The target is a bacterial DUF1857 domain-containing protein.

Target sequence: MYALSHAIPVNPPGAEPALTREQVWRGLELKAENAMPFVDGMTQCDVDERSGNTLTRTITFRGTQHREKITLFAPVKVQFERLDGTGWIDNVIIESADGLLLTFTFGITFPGIAEGTAEEQAQGDNMRGAYTGAVAATLNRVRQMVRDGELA

Starting minibinder sequence: SPLDPEEADIFFLRTLRDADENGLSPDEQLEANIEAYGLSSLSEEELAIIRRDFRNFVIYMALAHAGGEYSDEYLER

All structures and binding effects described here are computed predictions, not laboratory measurements.

## Design 1: P26D

Q: What happens when P26D puts an aspartate in the binder's second helix?

A: Predicted affinity rises. Pro26 only rests against the target's Arg62, whereas Asp26 forms a salt bridge with it. The added charge pairing probably explains the gain, and P26D is carried forward in the running best.

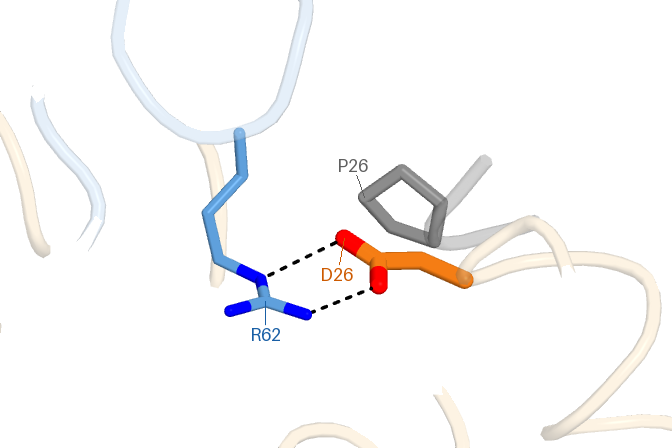
P26D beside the target's Arg62, with the old side chain in gray, the new one in orange and the target in blue. Dashes in these pictures mark polar contacts in a single prediction; the discussion ignores those that don't recur across predictions.

## Design 2: Y60F

Q: How does Y60F, which removes a hydroxyl from the binder's third helix, affect the prediction?

A: Computed binding goes up. Tyr60 hydrogen-bonds to the backbone of the target's Thr109 and touches Ile108, Phe110, Pro111 and Met127. Phe60 instead settles among the target's Phe106, Ile108, Met127, Ala130 and Tyr131. These largely nonpolar surroundings seem to suit a plain aromatic ring, and Y60F joins the running best.

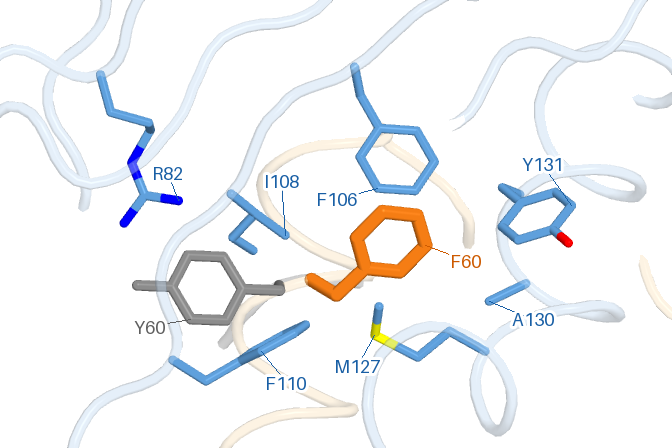
Y60F among target residues including Phe106, Ile108, Met127 and Tyr131.

## Design 3: R52K

Q: R52K exchanges one positive residue for another in the third helix. What follows?

A: Predicted affinity falls sharply. Lys52 keeps the salt bridge to the target's Glu119 but loses arginine's packing against Gly112 and Ile113. The binder's Asn56 also loses its hydrogen bond to the target backbone. Arginine's broad, flat end apparently supplies a fit that charge alone cannot, so Arg52 stays.

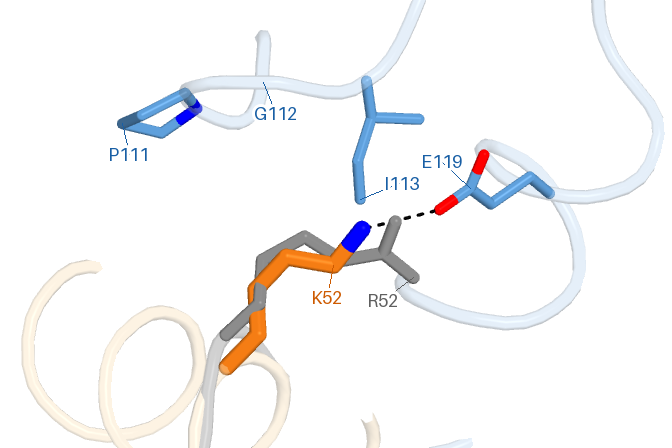
R52K with the target's Gly112, Ile113 and Glu119.

## Design 4: G67H

Q: What does G67H do in the loop after the binder's third helix?

A: It reduces predicted binding and is dropped. Gly67 only grazes the target's Phe38, Val39 and Asp40, while His67 presses against Val39, Asp40 and Phe61. Elsewhere, the binder's Asn56 loses touch with the target's Gln123. The loop may need glycine's small size or backbone freedom more than extra contact.

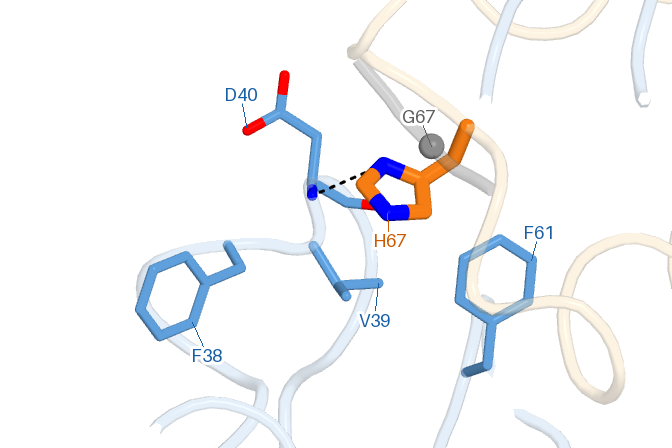
G67H near the target's Phe38, Val39, Asp40 and Phe61.

## Design 5: N56Q

Q: N56Q lengthens an amide side chain in the third helix. How does it fare?

A: Computed binding goes down. Like Asn56, Gln56 lies against the target's Phe110 and Gln123 and hydrogen-bonds to the Pro111 backbone, so its own contacts do not explain the drop. The binder's Arg52, Phe60 and His65 lose some packing, suggesting that the extra length shifts the fit. Asn56 is retained.

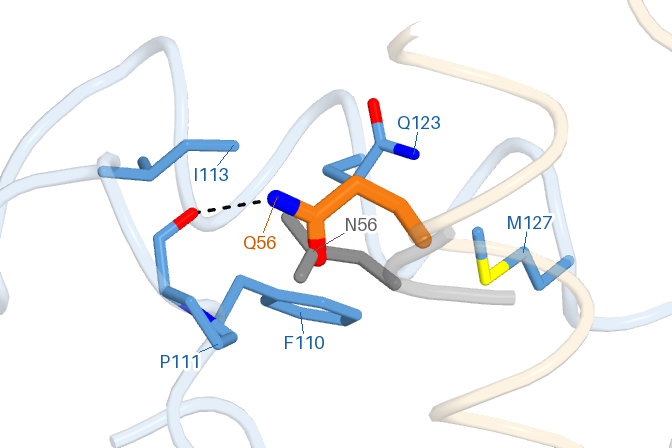
N56Q with the target's Phe110, Pro111 and Gln123.

## Design 6: L16W

Q: What comes of placing tryptophan in the first helix with L16W?

A: Predicted binding is greatly reduced. Trp16 keeps leucine's packing and backbone hydrogen bond with the target's Arg62 and also reaches Phe61. However, the binder's Val58 loses contact with both of those residues. The bulky ring may crowd the third helix off this patch, and the mutation is discarded.

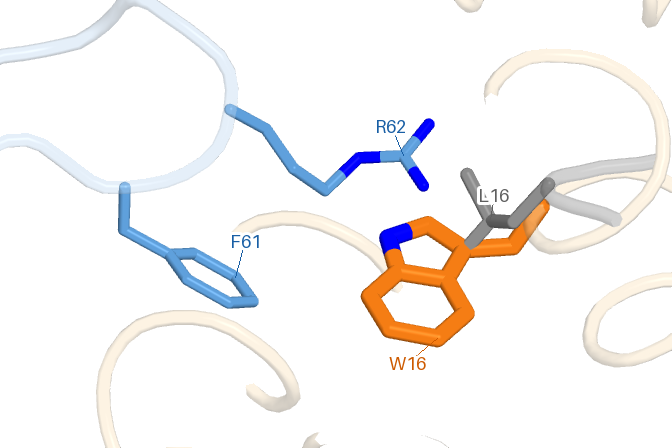
L16W beside the target's Phe61 and Arg62.

## Design 7: G67A

Q: G67A adds a methyl group to the binder's loop. What is the effect?

A: Predicted affinity falls. Ala67 turns glycine's glancing contact with the target's Val39 into steady packing, but the binder's His65 no longer packs against the target's Glu68. Together with G67H, this suggests that even a small side chain disturbs the loop. Gly67 remains.

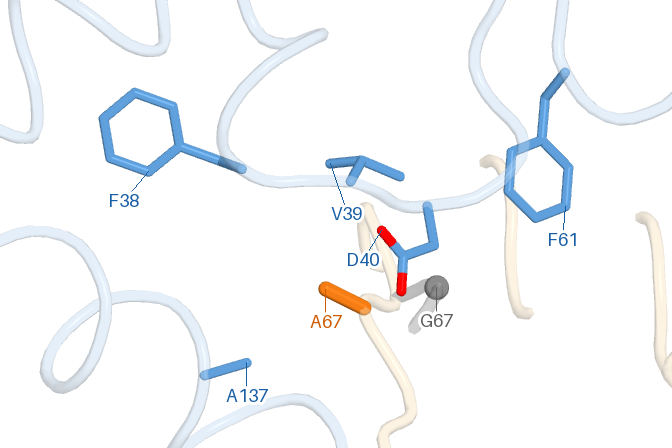
G67A near the target's Phe38, Val39 and Asp40.

## Design 8: H65Y

Q: How does the same loop respond to H65Y?

A: Computed binding goes down, so His65 stays. Both residues hydrogen-bond to the target's Arg57 and Glu68 and touch Lys31 and Phe80, and tyrosine also reaches Val39 and Met42. Meanwhile, the binder's Asn56, Ala62 and Leu63 lose some packing. Making room for the larger ring may cost more than it adds.

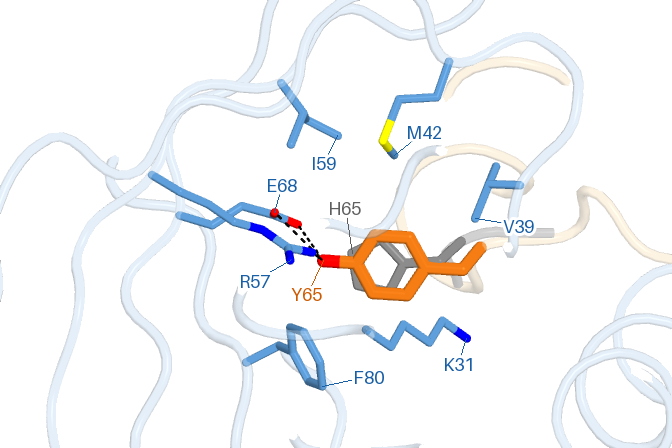
H65Y among the target's Lys31, Arg57, Glu68 and Phe80.

## Design 9: A62W

Q: What happens when A62W puts a large aromatic side chain on the third helix?

A: Predicted binding is reduced. Ala62 sits against the target's Phe61 and His66. Trp62 keeps Phe61, trades His66 for Glu68 and Arg82, and hydrogen-bonds to Glu68. Farther along the helix, the binder's Asp53 loses its hold on the target's Gln123, so the bulk may reposition the helix. Ala62 is kept.

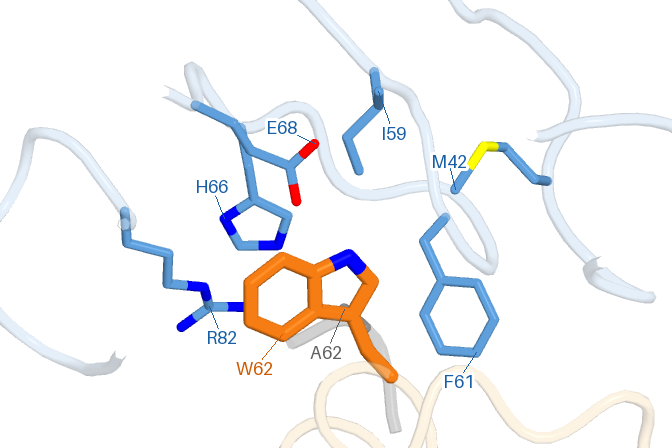
A62W with the target's Phe61, His66, Glu68 and Arg82.

## Design 10: N56D

Q: N56D replaces a third-helix amide with an acid of similar size. What results?

A: Predicted affinity falls. Asp56 still touches the target's Phe110 but loses the Gln123 contact and the hydrogen bond to the Pro111 backbone. A likely reason is that aspartate cannot donate a hydrogen bond to a backbone carbonyl. Alongside N56Q, this suggests that both length and amide chemistry matter, and Asn56 stays.

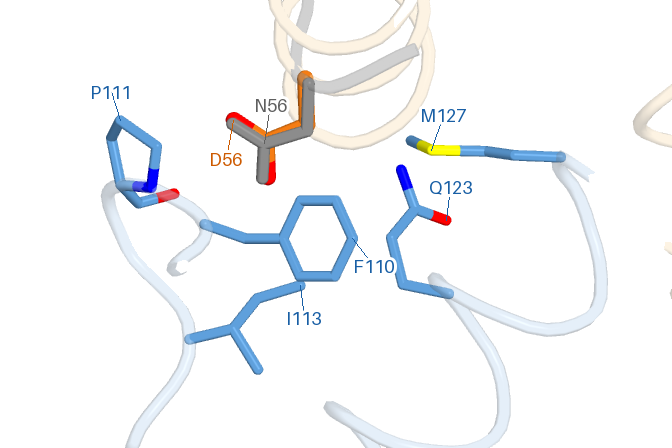
N56D with the target's Phe110, Pro111 and Gln123.

## Design 11: F57R

Q: What does F57R do by swapping a ring for a positive charge in the third helix?

A: Predicted binding is essentially unchanged. Phe57 lies against the target's Met127 and Ala130. The new arginine keeps Met127 and hydrogen-bonds to the target's Asn126 backbone, while the binder's Asp53 and Asn56 lose contact with the target's Gln123. Gains and losses may cancel, and the running best keeps Phe57.

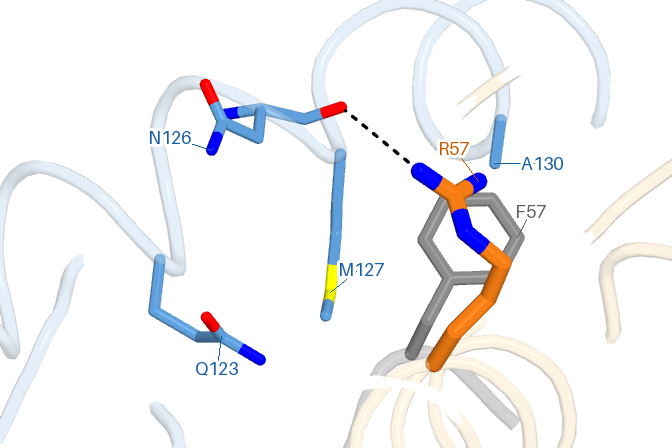
F57R near the target's Gln123, Asn126, Met127 and Ala130.

## Design 12: Y70F

Q: Y70F removes a hydroxyl from the loop after the third helix. How does it compare?

A: Computed binding holds about level. Both rings rest on the target's Gly129 and Ala130, and Phe70 also meets Gly133. The ring seems to matter more than its hydroxyl here. The mutation is not carried forward.

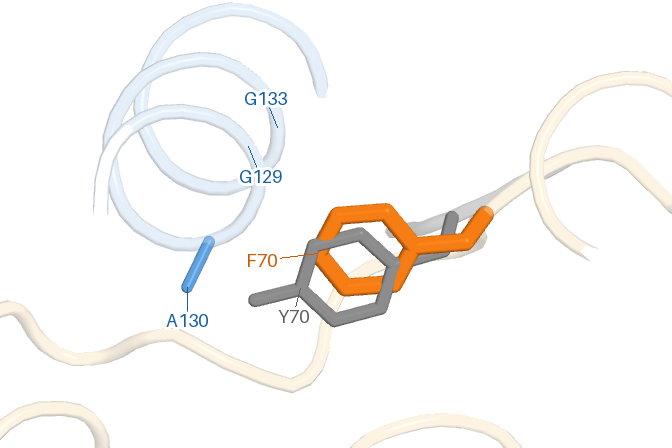
Y70F beside the target's Gly129, Ala130 and Gly133.

## Design 13: L16G

Q: What follows when L16G strips a side chain from the first helix?

A: Predicted binding is reduced. Gly16 preserves the backbone hydrogen bond to the target's Arg62 but loses leucine's packing against it, and glycine may also loosen the helix. Since tryptophan also lowers predicted affinity, a medium-sized side chain appears to fit best. Leu16 remains.

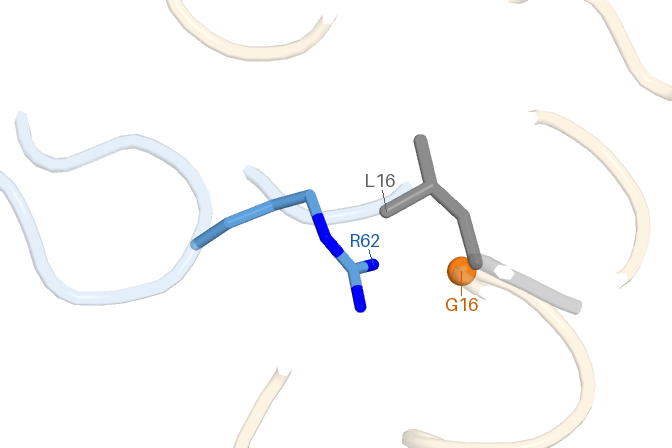
L16G beside the target's Arg62.

## Design 14: E69D

Q: E69D shortens an acidic side chain in the binder's loop. What is the outcome?

A: Predicted affinity stays about the same. Glu69 lies along the target's Gly133, Ala134 and Ala137, whereas Asp69 leaves that helix and sits near the target's similarly charged Asp40. These changes look unfavorable, so the contacts do not explain the even result. Glu69 is kept.

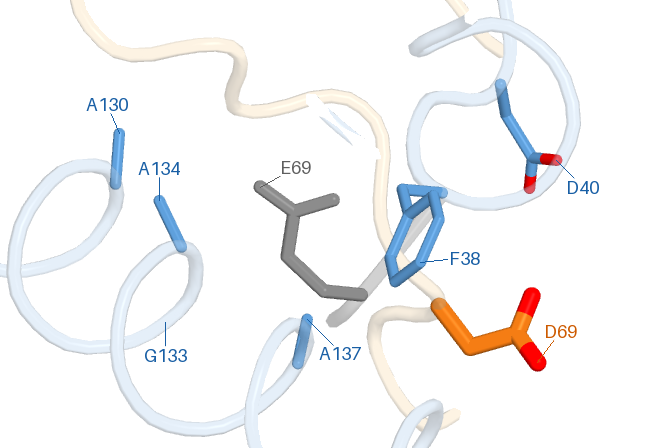
E69D with the target's Asp40, Gly133, Ala134 and Ala137.

## Design 15: I59D

Q: How does I59D, replacing a nonpolar residue with an acid in the third helix, fare?

A: Predicted binding is improved. Ile59 only brushes the target's Arg82, Ile108 and Pro111. Asp59 forms a salt bridge and a backbone hydrogen bond with Arg82, probably turning a loosely used position into a polar anchor. I59D enters the running best.

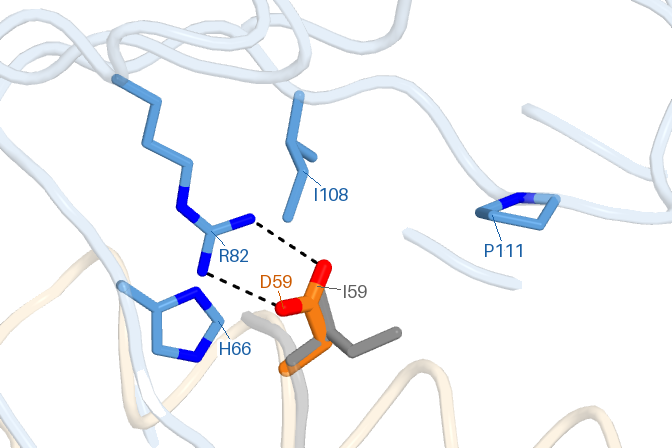
I59D near the target's His66, Arg82, Ile108 and Pro111.

## Design 16: Y74Q

Q: What does Y74Q change in the binder's fourth helix?

A: Computed binding is about unchanged. Tyr74 scarcely reaches the target's Gly129, and Gln74 makes no lasting contact with the target. The position seems too peripheral to matter much, and Tyr74 stays.

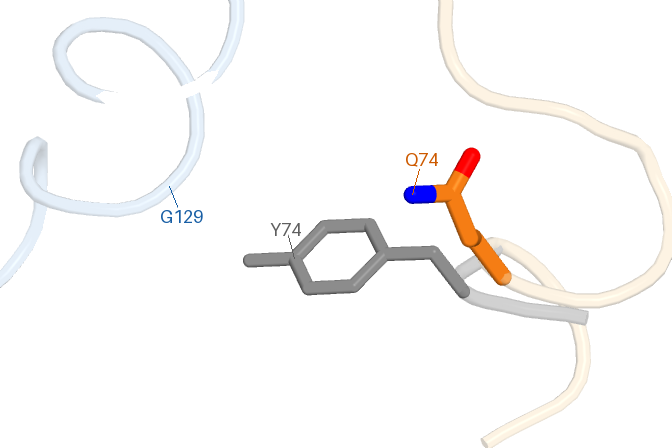
Y74Q near the target's Gly129.

## What the predictions favor

The best design overall carries P26D/I59D/Y60F, and its predicted binding is greatly improved over the start.

Final sequence: SPLDPEEADIFFLRTLRDADENGLSDDEQLEANIEAYGLSSLSEEELAIIRRDFRNFVDFMALAHAGGEYSDEYLER

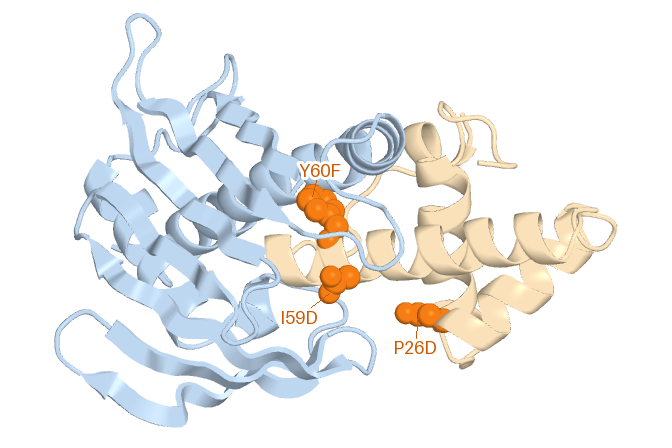
The final complex, with the target in pale blue, the binder in pale orange and the side chains of P26D/I59D/Y60F as orange spheres.

The binder's third helix carries most of the modelled interface. The predictions favor a nonpolar center, with Phe60 against the target's Phe106, Met127 and Tyr131. The binder's Leu63, though never varied, sits nearby against the target's Trp88 and Ile108.

Around that center, they favor acids facing the target's arginines: Asp26 joins the binder's Asp20 at Arg62, and Asp59 pairs with Arg82. Other binder positions appear to need an exact shape. These are arginine at 52 for the target's Glu119 and neighboring loop, asparagine at 56 for the target's Pro111 backbone, and histidine at 65 for the target's Arg57 and Glu68.

The predictions also favor keeping leucine at binder position 16, alanine at 62 and glycine at 67, while positions 57, 69, 70 and 74 tolerate the mutations tried. They argue against adding bulk at 16, 62, 65 or 67, even when it creates contacts, against removing the side chain at 16, and against seemingly conservative swaps at 52 and 56.